Student: The target is a putative gamma-glutamylcyclotransferase: MHSLFVYGTLRPQQPNAHVMERIGGSWKAAYIRGHLQQRGWGAEFGSPGIQLSDSGETVQGYVFISEHLPQYWEELDAFEGDEYQRIPVKVYLENGEMIESLVYALKD

The starting minibinder is: DAFAEGMAEQFAQFLSLRRRYARARRRERRGRGRGRARREREHLAELMPKFIKRMLVQMILYFKFEND

A model of the two together, with the target as the first chain:
């Protein structure tokens, strides 16, 4: 299974949702744990970046699930830029299920 | 189509950044609040090339989708 947690402009009905919609997949509402920082390119437009932390705040978003993601990781990495890294994350679904996914989090 | 509309929205955001940059540059030249205006201009100058790069990546994605 291939998935990406999004919490900023790639979310549904956000400015860059068209990217994920064109890749094609399914969405589930979810959250992760971390600290939102007013850093990263999206912060100026209300989309701060996260630094992951099990003790951090709840950050609402969506997990995008798609078999097509491996075809586009290079472009998605380029889209997010050098400020972000794609790393493993525990994602908590509305039904209480936890799944292992990936997220673009700020570099330290 | 939705992709073209999304790219247009990204372009509008870039134009907003350009307007803010020009405004900060004018305030910096006038001297009132020069330090704050300079910091704003420098921040936007760093941010704008990153935004342009993302717009270019979206164009690459558009063509990749069309040629798939």
């Amino acid at each position: 299974m291939h998935s990406l947690f999004v919490y900023g402009t790639l979310r549904p009905q956000q400015p860059n949702a068209h990217v994920m919609e064109r890749i094609g997949g399914s969405w589930k509402a979810a959250y992760i744990r971390g600290h939102l920082q007013q850093r990263g390119w999206g912060a100026e437009f209300g989309s701060p970046g996260i630094q992951l932390s099990d003790s951090g705040e709840t950050v609402q978003g969506y997990v995008f699930i798609s078999e097509h993601l491996p075809q586009y990781w290079e472009e998605l990495d380029a889209f997010e830029g050098d400020e972000y890294q794609r790393i493993p994350v525990k994602v908590y679904l509305e039904n209480g299920e936890m799944i292992e996914s990936l997220v673009y989090a700020l570099k330290d | 189509d939705a992709f073209a509309e999304g790219m247009a929205e990204q372009f509008a955001q870039f134009l907003s950044l350009r307007r803010r940059y020009a405004r900060a540059r004018r305030r910096e030249r006038r001297g009132r609040g020069r330090g704050r205006a300079r910091r704003e201009r420098e921040h936007l100058a760093e941010l704008m090339p990153k935004f342009i790069k993302r717009m270019l990546v979206q164009m690459i994605l558009y063509f990749k989708f069309e040629n798939d």

Tutor: All structures and effects here come from computation rather than experiment.

Student: Is predicted binding diminished by the binder swap Q58I?

Tutor: No, it is greatly enhanced. Q58, in the second helix, hydrogen-bonds to target N16 and H18. Isoleucine gives that up but stays against target F79, whose ring may prefer a nonpolar neighbour. Binder F3 loses its contacts, while binder E9 gains target P15 and binder Y62 gains target H18. This mutant becomes the parent sequence, which changes only when beaten.

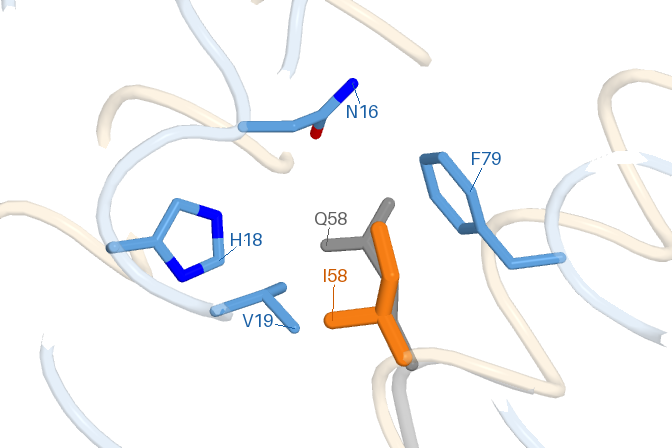
Q58I beside target N16, H18, V19 and F79, with the old side chain gray, the new one orange and target residues blue. These views use one predicted model apiece and draw its polar contacts as dashes; the description keeps to bonds found in a majority of the models.

Student: Does S16H with E66G improve predicted binding?

Tutor: No, it makes it much worse. In the first helix, histidine rests on target F45, which serine only grazes. But glycine removes the second helix's salt bridge from E66 to target R22, and binder F65 leaves target I23. Those losses may outweigh the gain.

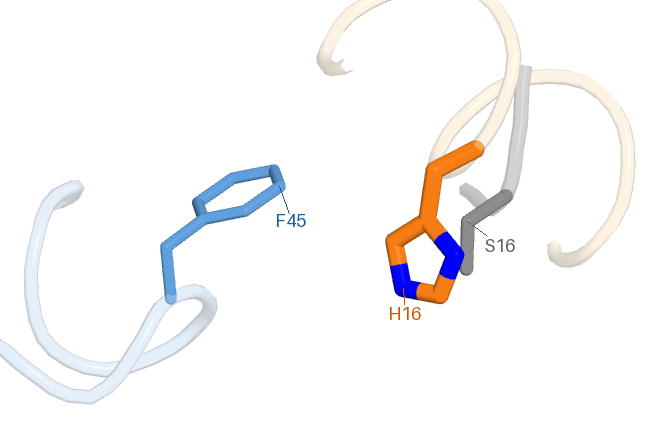
S16H beside target F45.

Student: Is the S16N, R20E, F51H, Y62P mutant predicted to bind more strongly?

Tutor: No, it appears far weaker, with no reliable placement on the target. R20E puts an acid where arginine pairs with target E44, F51H makes the contact with target W41 and F45 more polar, and proline may disrupt the second helix. No single swap can be blamed.

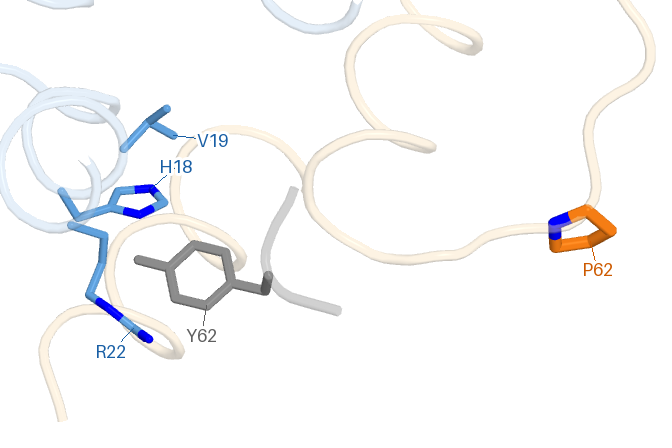
Y62P near target H18, V19 and R22, with the mutant laid onto the parent's pose.

Student: If built, would the G6F, E9L mutant beat the parent sequence?

Tutor: Probably not; it is predicted to fall far short, and its position is uncertain. In the first helix, G6 skims target P15 and H18, and E9 lies against P15. A ring may not fit in glycine's place, though leucine could also be responsible.

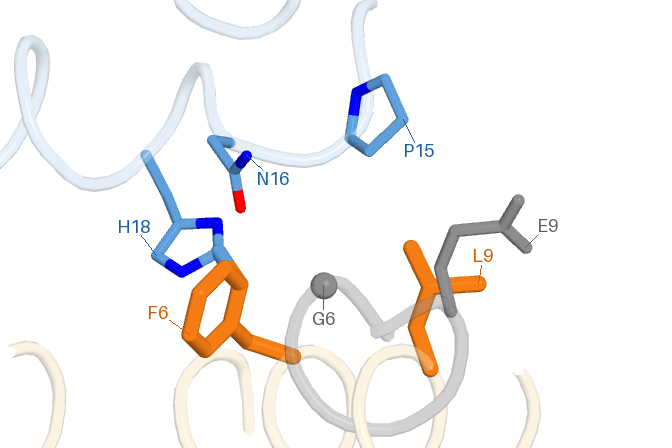
G6F and E9L near target P15, N16 and H18.

Student: Is predicted binding diminished with A2K and K64Y?

Tutor: Yes, sharply. K2 gains a salt bridge to target E21, but tyrosine keeps none of K64's contacts. That lysine, late in the second helix, pairs with target E75, lies along Y72 and hydrogen-bonds to the backbone of Q71. Its reach and charge seem hard to replace.

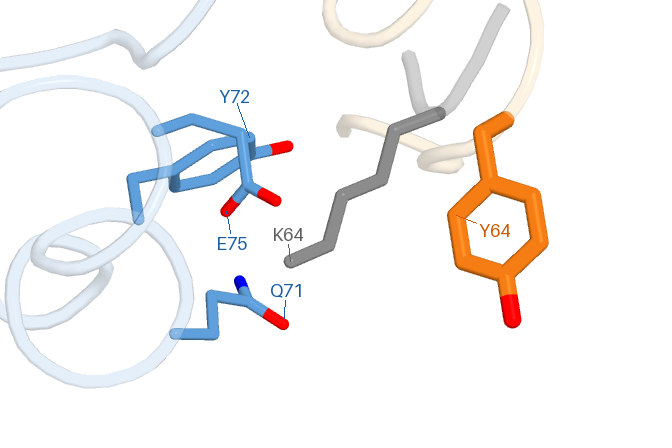
K64Y near target Q71, Y72 and E75.

Student: Does Q13L improve predicted binding?

Tutor: No, it makes it worse. Glutamine and leucine both sit against target F45 from the first helix, so the contacts don't explain the drop.

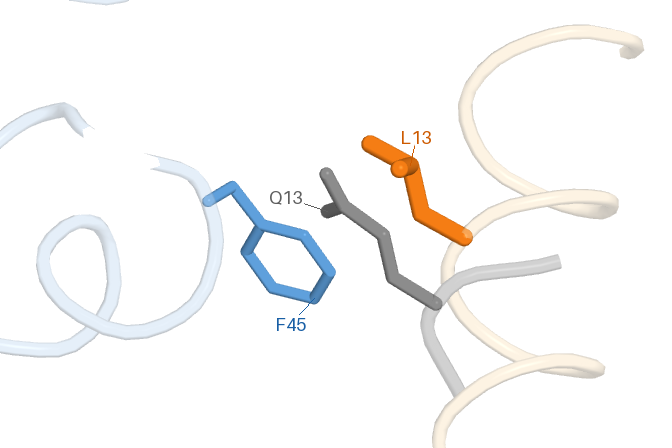
Q13L beside target F45.

Student: Is the R54M, Y62D mutant predicted to bind more strongly?

Tutor: No, it appears much weaker, with no trustworthy binding mode. R54 lies against target W41 and F79 and donates a hydrogen bond to F79's backbone, which methionine's side chain cannot do. Aspartate also lacks the ring that Y62 lays on target H18 and R22. Either change could matter.

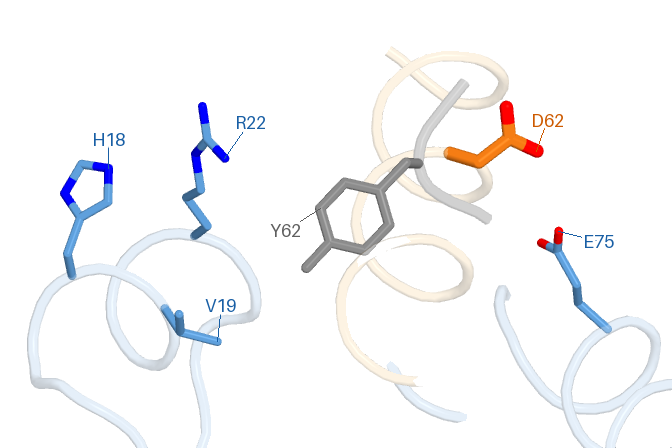
Y62D near target H18, V19, R22 and E75.

Student: Would a mutant with V57H, L61H, K64N and D68Q beat the parent sequence?

Tutor: Probably not; the prediction is far worse and leaves the pose unresolved. Binder V57 and L61 cover target Y72, E75, A78 and F79 between them, a largely nonpolar patch that histidines may suit poorly. K64's charge also goes, and terminal D68, which hydrogen-bonds to Y72, changes too.

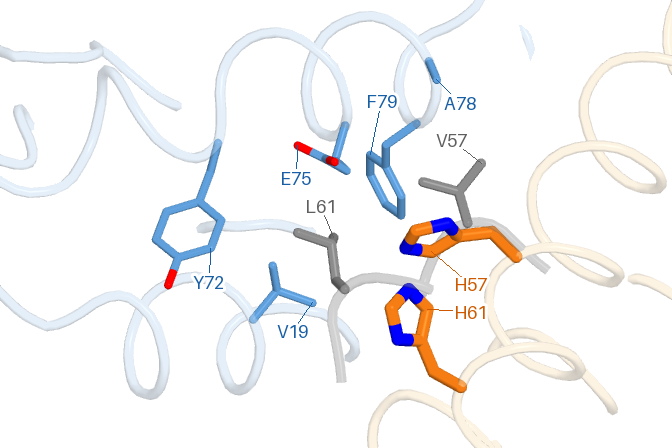
V57H and L61H near target V19, Y72, E75, A78 and F79, with the mutant laid onto the parent's pose.

Student: Is predicted binding diminished by E66G alone?

Tutor: Yes, greatly. The salt bridge to target R22 disappears, binder F65 comes off R22 and I23, and binder D68 loses target Y72. Flexible glycine may loosen the helix end as well as removing the charge. So the earlier drop with this swap need not involve S16H.

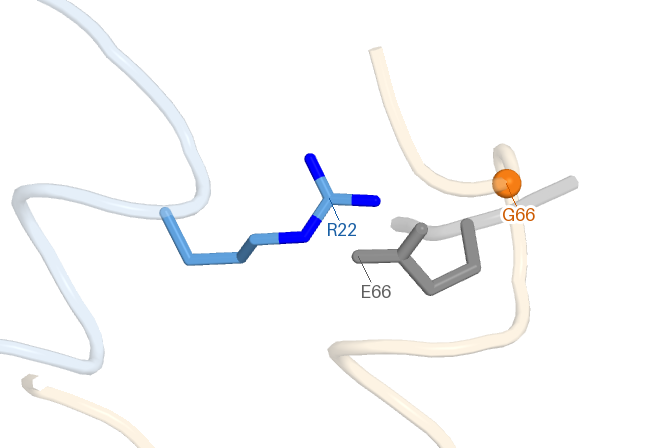
E66G beside target R22.

Student: Does E9Y with Q13L improve predicted binding?

Tutor: Yes, and this becomes the parent sequence. Y9 still meets target P15, L13 still meets F45, and binder L61 gains target V19. Since Q13L alone is unfavorable, tyrosine probably drives the gain, perhaps because aromatic rings stack well on proline.

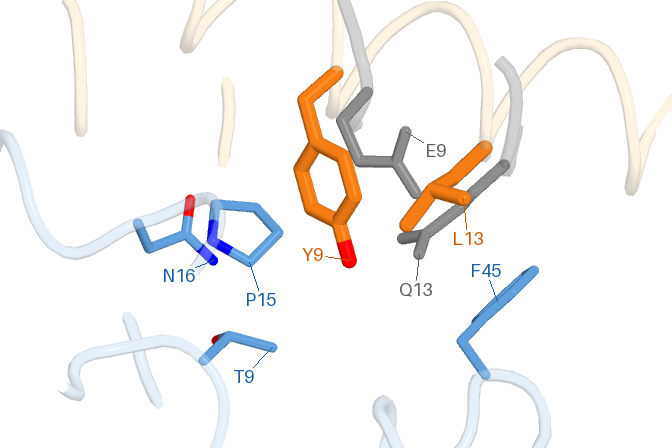
E9Y and Q13L near target T9, P15, N16 and F45.

Student: Is the R20Y, L61I, K64I, E66L mutant predicted to bind more strongly?

Tutor: No, it appears weaker, and the binder shifts. Y20 trades a salt bridge with target E44 for a hydrogen bond and touches F45, while I61 exchanges target V19 for R22 and Y72. Neither I64 nor L66 holds a lasting contact. Losing the charge pairs is a plausible cause.

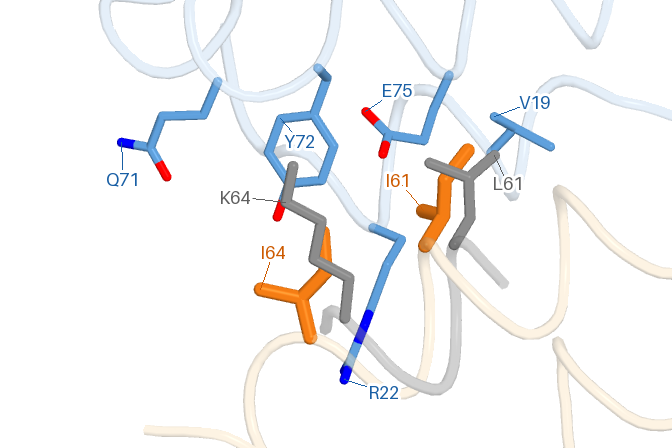
L61I and K64I near target V19, R22, Q71, Y72 and E75.

Student: If built, would the L13V, L17I, K53Y, Y62N mutant outdo the parent sequence?

Tutor: Probably not; it is expected to fall far short. V13 and I17 still contact target F45, and Y53, like lysine, only brushes target A78. The clearest change is that N62 loses tyrosine's hold on target H18 and R22, though the branched valine and isoleucine could also weaken the first helix.

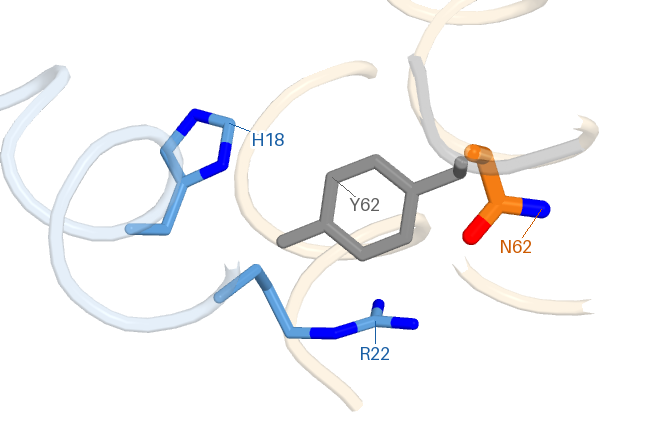
Y62N near target H18 and R22.

Student: Is predicted binding diminished with Q10E and E66G?

Tutor: Yes, it is. E10, in the first helix, keeps glutamine's hydrogen bond to target N16. G66 again drops the salt bridge to target R22, and binder Y62 loses target H18. Given its effect alone, E66G is the likelier cause.

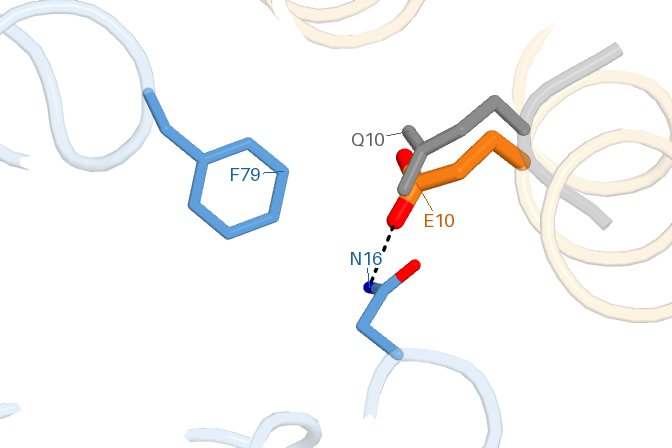
Q10E near target N16 and F79.

Student: Do Q10E, L44Y, M48I and Y62E together improve predicted binding?

Tutor: Yes, and they join the parent sequence. E62 gives up target H18 but forms a salt bridge with target R22, alongside binder E66. E10 keeps target N16, binder Y44 just reaches target E44, and I48 makes no stable contact. Binder Y9 also gains target T9, and binder R20 gains target F45. The new charge pair may help, but no swap is isolated.

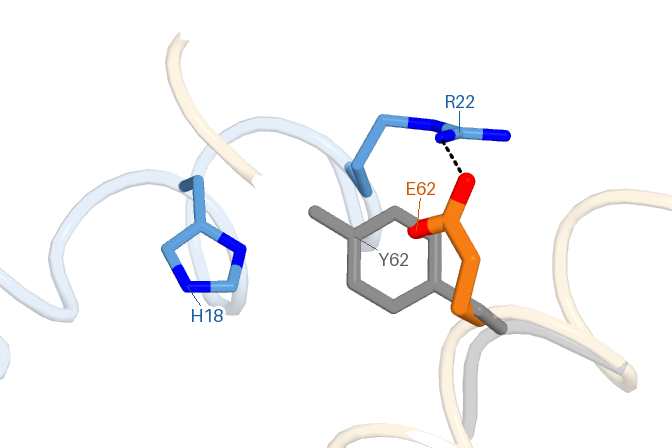
Y62E near target H18 and R22.

Student: Is the Y9E mutant predicted to bind more strongly?

Tutor: No, it appears far weaker. Glutamate keeps target P15 but loses target T9, and a new hydrogen bond from binder Y44 to target E44 doesn't compensate. This swap isolates the tyrosine, supporting the idea that its broad ring suits this loop surface.

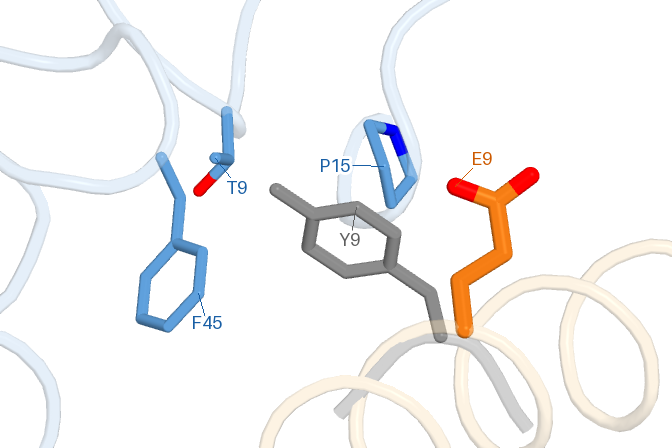
Y9E near target T9, P15 and F45.

Student: Would a mutant with Y9E, E10D, L61M and E62Y beat the parent sequence?

Tutor: Probably not; it is predicted to be far worse, with no dependable pose. Y9E is already costly alone. In addition, E10D shortens the side chain reaching target N16, L61M alters the one against target Y72 and E75, and E62Y removes a charge partner for target R22. Their separate effects are unknown.

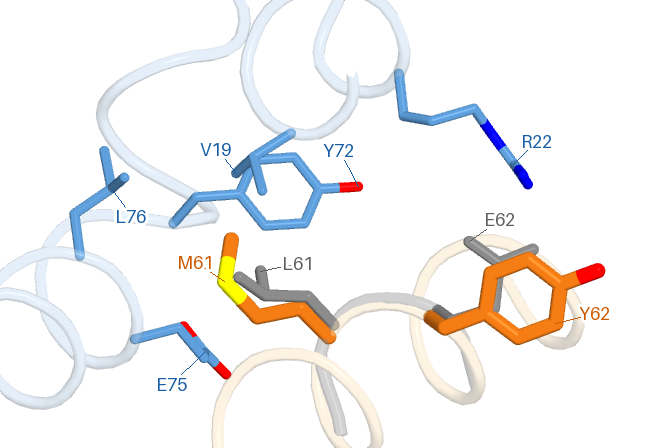
L61M and E62Y near target V19, R22, Y72, E75 and L76.

Student: Which design comes out best, and what does this target want?

Tutor: The best carries E9Y, Q10E, Q13L, L44Y, M48I, Q58I and Y62E. It has a confidently modelled interface and is predicted to bind far better than the start: DAFAEGMAYEFALFLSLRRRYARARRRERRGRGRGRARREREHYAELIPKFIKRMLVIMILEFKFEND

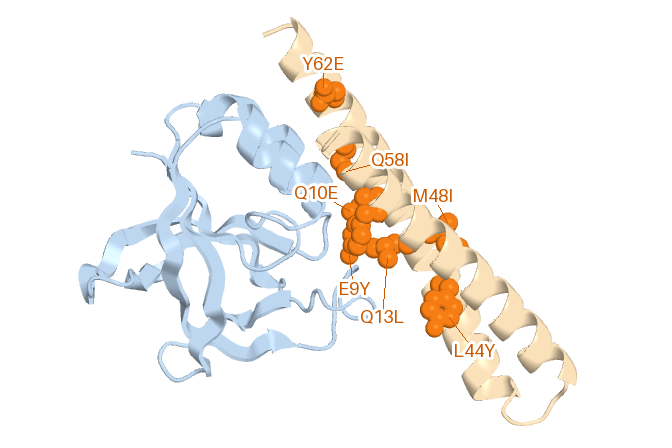
The final complex, with the target pale blue, the binder pale orange and side chains that differ from the start as orange spheres.

Tutor: The predictions favor tyrosine at binder position 9, against target T9 and P15, and isoleucine at 58, against target F79. Single swaps support those choices, as they do glutamate over glycine at 66, facing target R22.

The rest is less directly tested. Binder L13, L17 and F51 surround target F45, though leucine at 13 shows no benefit alone. Binder R54, V57, L61 and F65 spread over target W41, F79, A78, Y72 and I23. Around this packing, the favored design matches charges: binder R20 with target E44, K50 with E83, K64 with E75, and E62 with R22. Binder E10 supplies a hydrogen bond to target N16.

The predictions argue against glycine at 66 and glutamate at 9. More tentatively, they disfavor removing the charge at 20, 54 or 64, putting polar rings at 51, 57 or 61, bulk at 6, and proline or short polar side chains at 62.